Side-chain edits in a minibinder against a DUF3455 domain-containing protein

Our target is a DUF3455 domain-containing protein from Actinomycetes: MKKKLTLALAVTALALGGSATAAASTSNGTPQAANQNNIPDEIKVPAGNKRIAVLKAVGVQIYTCTNGAFTFKQPAANLTDRHGRSKVIHNGGPTWTDLSDGSSVVGAVDKAVPDPKQKAIPQLLLHAASNSGGLDSDLGGVTFIQRLNTRGGLAPTGSCTEGAQLGVRYSADYTFWVKQ

We start from this minibinder: QLIFDSDEDLVKFLAEKVAEKDPEKLEELYELFEENDNEGILNLFFDLGFTKEEIEEYMAAMNMWGA

Every structure and binding effect here is a model's prediction, and none has been measured.

We begin with Glu8Gln + Glu39Val. The binder's Glu8, in helix 1, rests against target Ala8, and its Glu39, in helix 3, touches and hydrogen-bonds to target Thr64. The calculation disfavors the pair and finds no reliable placement. Valine cannot make that hydrogen bond, which may matter, but this design cannot separate the two edits.

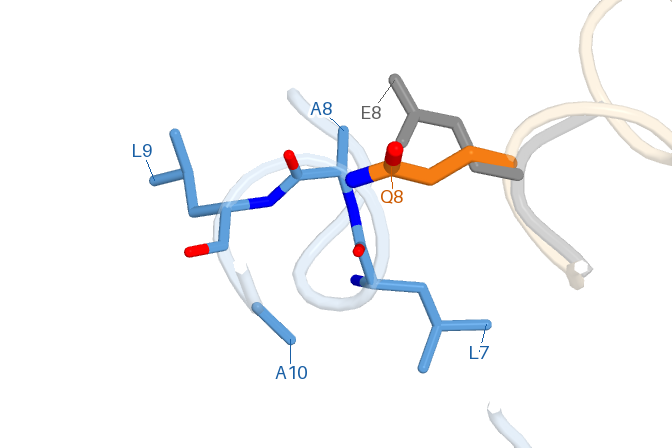
Glu8Gln overlaid on the earlier pose, with the old side chain gray, the new one orange, and target Leu7, Ala8, Leu9 and Ala10 blue. In every panel, a dashed line is a polar contact in that particular model; the text goes by what most predictions agree on, which may be fewer bonds.

The start remains the current lead, and Glu8Phe replaces only the glutamate beside target Ala8. The edit is predicted to be tolerated, without gain. The ring lies against target Leu5 instead, perhaps trading one small contact for another, and Glu8 stays.

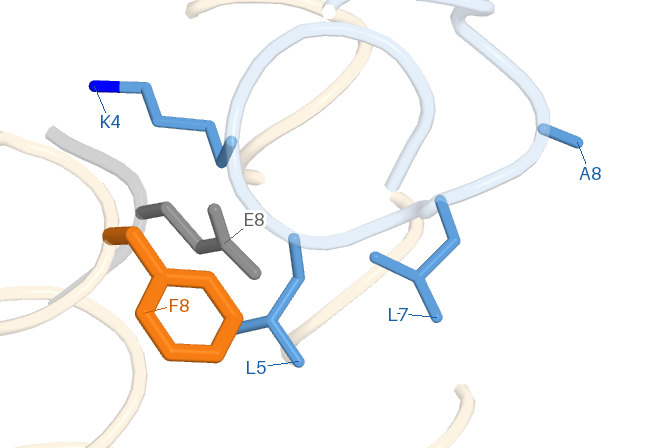
Glu8Phe with target Lys4, Leu5, Leu7 and Ala8.

Gly66Ile takes us to the binder's tail, where the glycine backbone hydrogen-bonds to target Arg147. The modelled interface is about as good as before, so glycine stays. Isoleucine keeps that bond and reaches target Phe72. Binder Glu39 gains a bond to target Thr66 but loses its packing against Thr64, and binder Asn63 loses its bonds to the target backbone. Gains and losses may cancel.

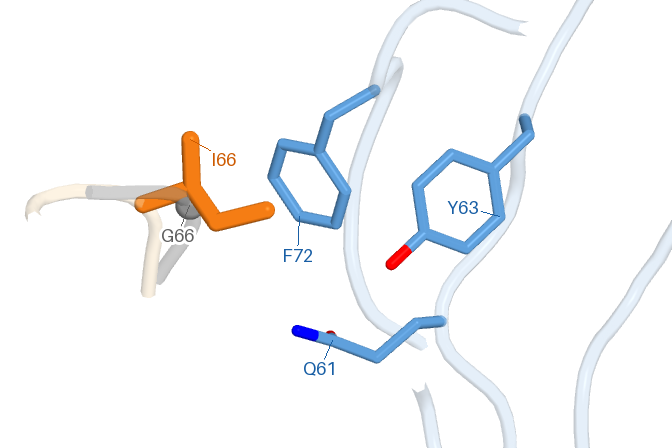
Gly66Ile with target Gln61, Tyr63 and Phe72.

Ser6His changes a loop residue that just grazes target Asp110. This is predicted to be severely damaging, and no dependable pose emerges. The ring may be too bulky here, though we have no contacts to confirm that.

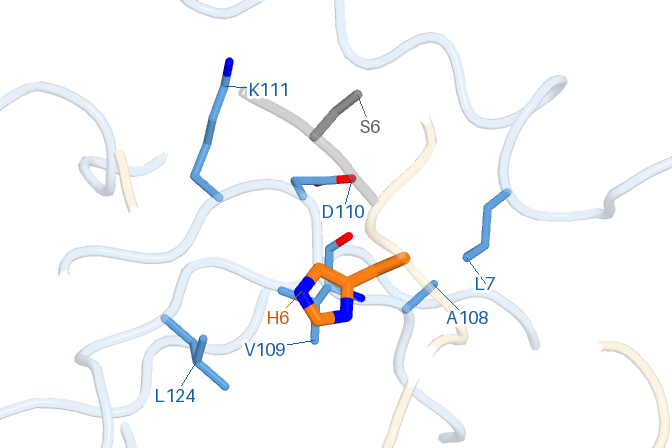
Ser6His overlaid on the earlier pose, near target Val109, Asp110 and Lys111.

Now consider Ala67Val. The terminal alanine touches target Pro94, and its backbone hydrogen-bonds to target His90. The calculation is indifferent, and alanine stays. Valine reaches target Pro94, Trp96, Leu124, Leu126 and Arg147, and binder Gly66 gains a bond to target Gln61. Losing the His90 bond, along with binder Glu39's packing against target Thr64, may offset this.

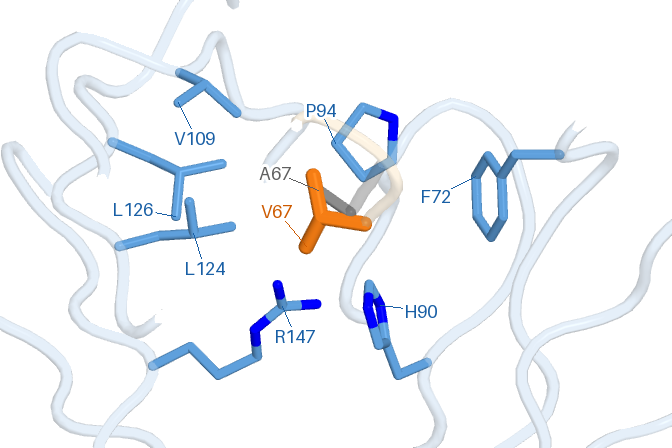
Ala67Val with target His90, Pro94, Leu124, Leu126 and Arg147.

Ser6Asp returns to the serine near target Asp110. It is predicted to be neutral and is not kept. Aspartate forms a salt bridge with target Lys111, and binder Asn63 meets target Tyr63, while binder Glu39 loses packing against target Thr64. A salt bridge may only just repay the cost of taking its charges out of water.

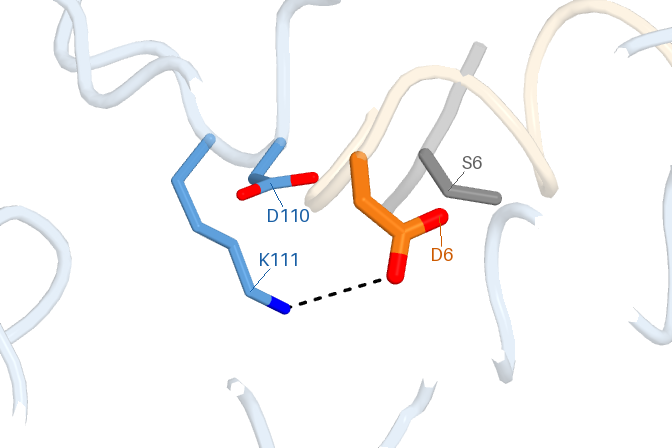
Ser6Asp with target Asp110 and Lys111.

In Glu31Gly + Asn63Met, the helix 2 glutamate has no lasting target contact, while the helix 4 asparagine hydrogen-bonds to the backbone of target Phe70 and Phe72. The modelled interface deteriorates, and the binder's position becomes uncertain. Methionine cannot reproduce those bonds, and glycine tends to destabilize a helix, so either edit could be responsible.

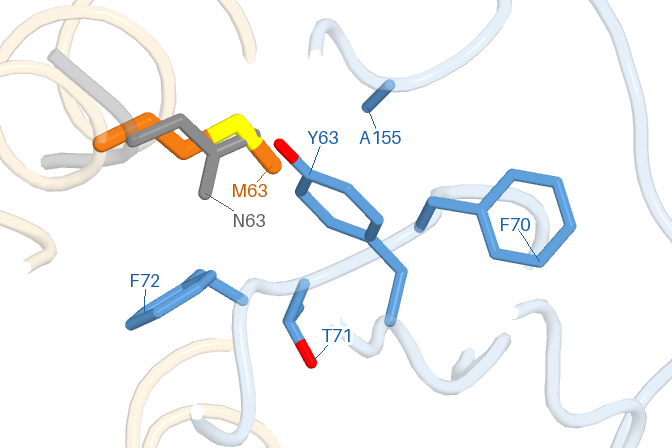
Asn63Met with target Tyr63, Phe70, Thr71, Phe72 and Ala155.

Glu39Ala trims the side chain that touches and bonds to target Thr64. The calculation disfavors it and cannot place the binder with confidence. Since this edit stands alone, it suggests that the glutamate's polar contact is useful, which also fits the design containing Glu39Val.

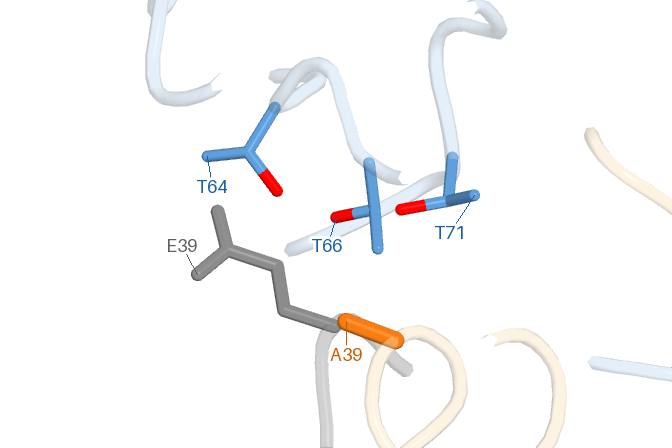
Glu39Ala with target Thr64, Thr66 and Thr71.

Met59Val alters a helix 4 residue that only brushes target Ala69, Phe70 and Thr71. The edit is predicted to be advantageous, and this design becomes the current lead. Valine settles against target Ala69, binder Asn38 gains contact with target Thr71, and the backbone of binder Glu35 bonds to target Lys2. A compact side chain may sit against this strand more easily than a long, flexible one.

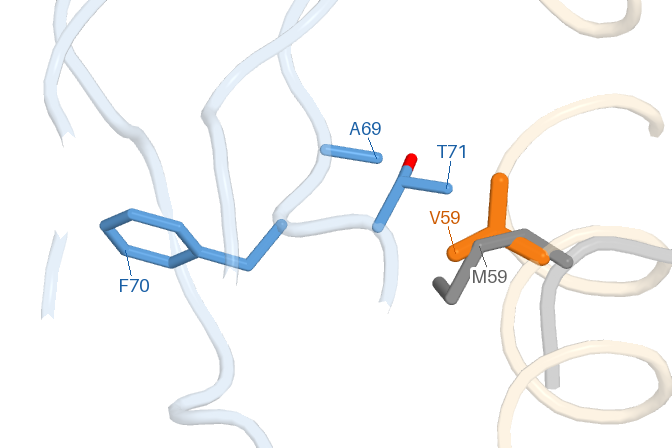
Met59Val with target Ala69, Phe70 and Thr71.

On that background, Leu42Val shortens a helix 3 residue lying against target Thr66 and Thr71. The modelled interface improves greatly, and the edit joins the current lead. Valine touches the same threonines, while the new contacts of binder Glu35 and Asn38 disappear, as does packing between binder Glu39 and target Thr66. The contacts do not explain so large a gain, though a smaller residue may let the helix seat more comfortably.

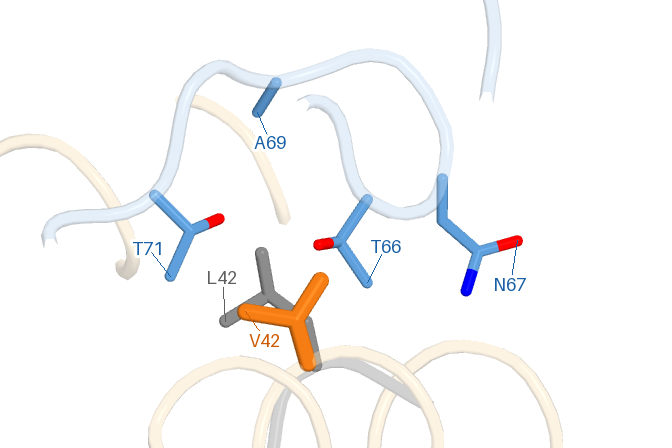
Leu42Val with target Thr66, Asn67, Ala69 and Thr71.

Asp7Lys reverses a charge in helix 1, where the aspartate has only a glancing contact with target Val109. The calculation favors it, so we carry it forward. Lysine finds no consistent partner on the target. Longer-range electrostatics could contribute, but the contacts offer no explanation.

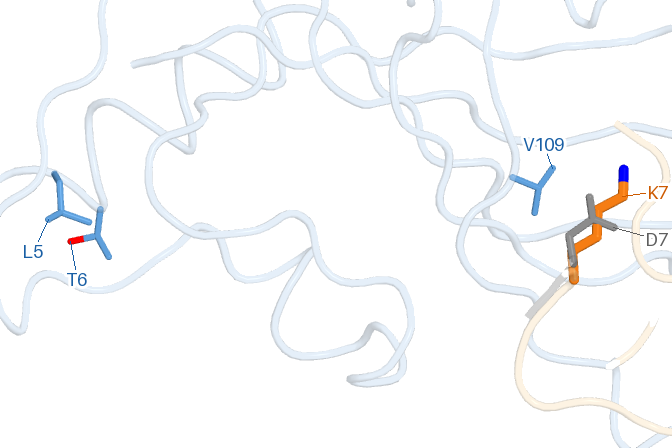
Asp7Lys with target Leu5, Thr6 and Val109.

Ala67Val is now tried on the current lead, whose alanine touches target Pro94 and bonds to His90. Again the prediction hardly moves, and alanine stays. Valine reaches the same largely hydrophobic patch, with binder Gly66 bonding to target Gln61 and binder Asn63 meeting target Tyr63, but the His90 bond goes. More contact need not mean a better design.

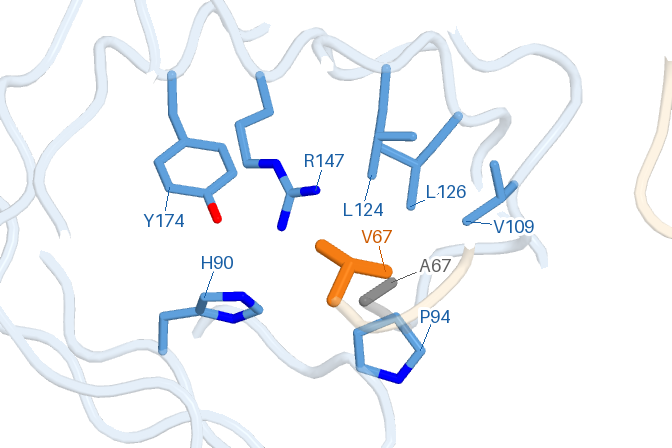
Ala67Val with target His90, Pro94, Leu124, Leu126 and Tyr174.

Gly66Phe puts a ring on the tail residue whose backbone bonds to target Arg147. It is predicted to be damaging. The bond survives, and both the ring and binder Asn63 lean on target Phe72, so the contacts reveal no cause. Since isoleucine is tolerated in the earlier background, the ring's size or shape may be the difficulty.

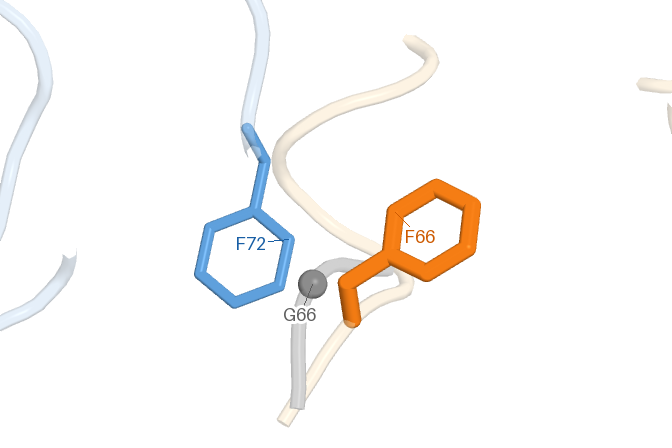
Gly66Phe with target Phe72.

With Asn63Leu, we change only the asparagine that bonds to the backbone of target Phe70 and Phe72. The modelled interface deteriorates. Leucine touches target Tyr63, Thr71, Phe72 and Ala155, but makes neither bond. As the two side chains are similar in size, the missing amide is the likely reason.

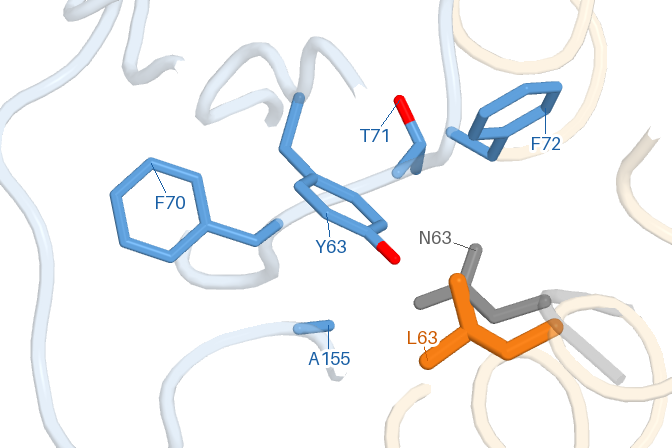
Asn63Leu with target Tyr63, Phe70, Thr71, Phe72 and Ala155.

Asn38Tyr + Asn63Ile replaces that asparagine together with one in helix 3, which also bonds to the backbone of target Phe72. The calculation strongly disfavors this design. Tyrosine rests on Phe72, isoleucine scarcely reaches the target, and binder Val59 loses contact with target Thr71. Removing both amides probably leaves the strand's backbone short of partners, though we cannot apportion the loss.

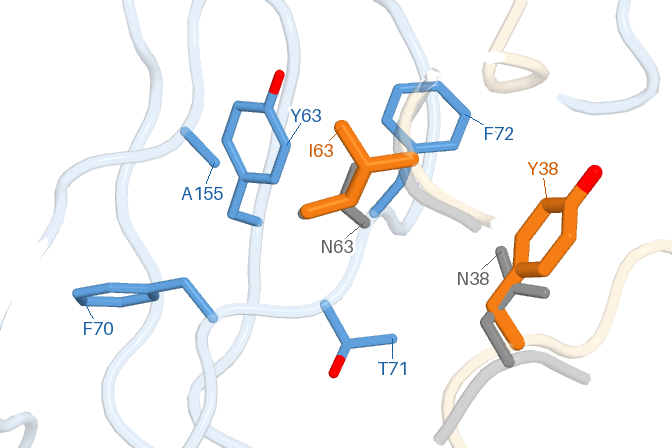
Asn38Tyr + Asn63Ile with target Tyr63, Phe70, Thr71, Phe72 and Ala155.

Asn63Trp offers a large ring with a hydrogen-bond donor in place of the amide bridging target Phe70 and Phe72. The predicted damage is large. Tryptophan keeps the Phe70 bond and touches target Thr71 and Phe72, but the binder shifts. Its Asn36 loses a bond to target Gly93, and its Val59 leaves target Ala69 and Thr71. The bulk seems to push other contacts apart.

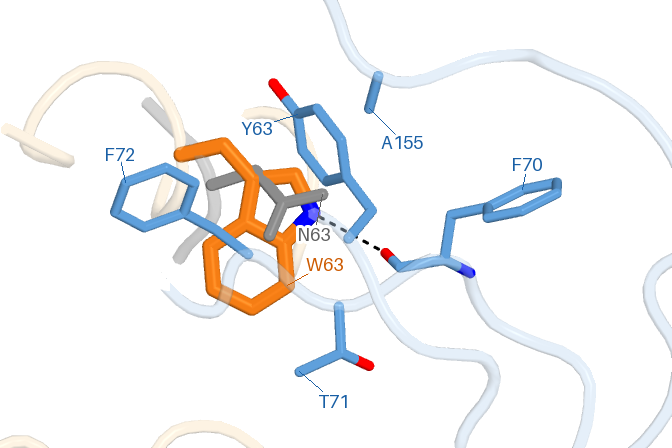
Asn63Trp with target Tyr63, Phe70, Thr71, Phe72 and Ala155.

Next comes Asp5Asn + Met64Leu. In the current lead, the loop aspartate skims target Lys111, and the helix 4 methionine lies against target Pro114 and Pro122. The pair is predicted to be tolerated, with no advantage, and is not kept. Asparagine still skims Lys111, and leucine retains Pro122, which may be enough for these conservative edits to change little.

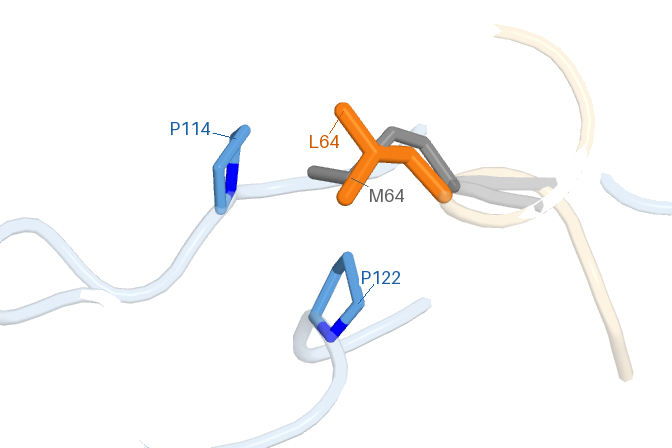
Met64Leu with target Pro114 and Pro122.

Glu56Lys + Trp65Phe changes two residues in helix 4. The glutamate has no persistent target contact, and the tryptophan covers target Val109, Lys111 and Ala112. The modelled interface improves, making this the current lead. Lysine grazes target Gly68, and phenylalanine keeps Val109 and Ala112. Binder Asp5 and Lys7 now pair backbone to backbone with target Ala112 and Asp110, and binder Ser6 rests on target Lys111. The smaller ring may make room for this pairing, but neither edit is tested alone.

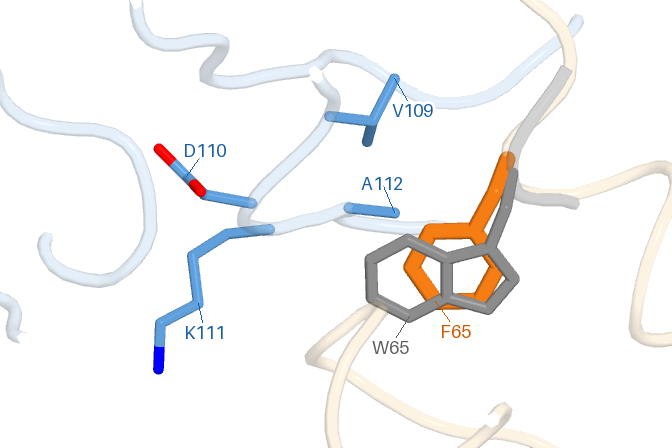
Trp65Phe with target Val109, Asp110, Lys111 and Ala112.

That design, carrying Asp7Lys + Leu42Val + Glu56Lys + Met59Val + Trp65Phe, is the best overall. The calculation strongly favors it over the start and is confident in its interface. Its sequence is: QLIFDSKEDLVKFLAEKVAEKDPEKLEELYELFEENDNEGIVNLFFDLGFTKEEIKEYVAAMNMFGA

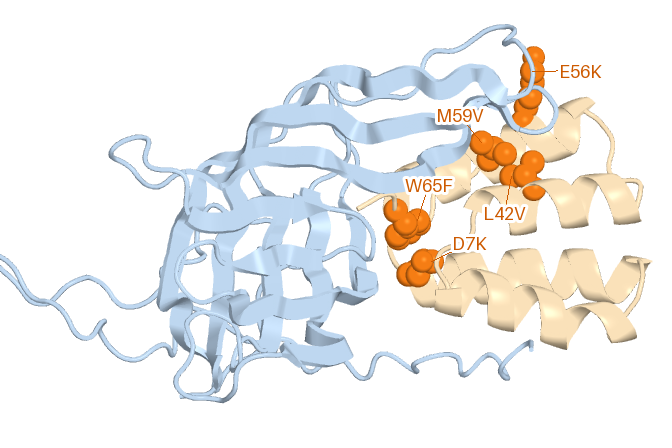
The final complex, with the target pale blue, the binder pale orange, and side chains that differ from the start as orange spheres.

So what does this target want? Along its strands from Thr64 to Phe72, the predictions favor well-placed polar groups beside compact hydrophobic ones. Binder Asn63 bonds to the target backbone, and every design replacing it is disfavored. Binder Asn38 does similar work, though it is never edited alone, and binder Glu39 supplies a partner for target Thr64. At binder positions 42 and 59, valine is preferred to the longer starting residues.

Around target Val109 to Ala112, the predictions favor backbone pairing with binder residues 5 to 7 and phenylalanine at 65, at least alongside Lys56. Lysine is preferred to aspartate at binder position 7, and either methionine or leucine at 64 appears to suit target Pro122. In the binder, the calculation argues against histidine at 6, phenylalanine at 66, and above all exchanging the hydrogen bonds of Asn63 for hydrophobic bulk.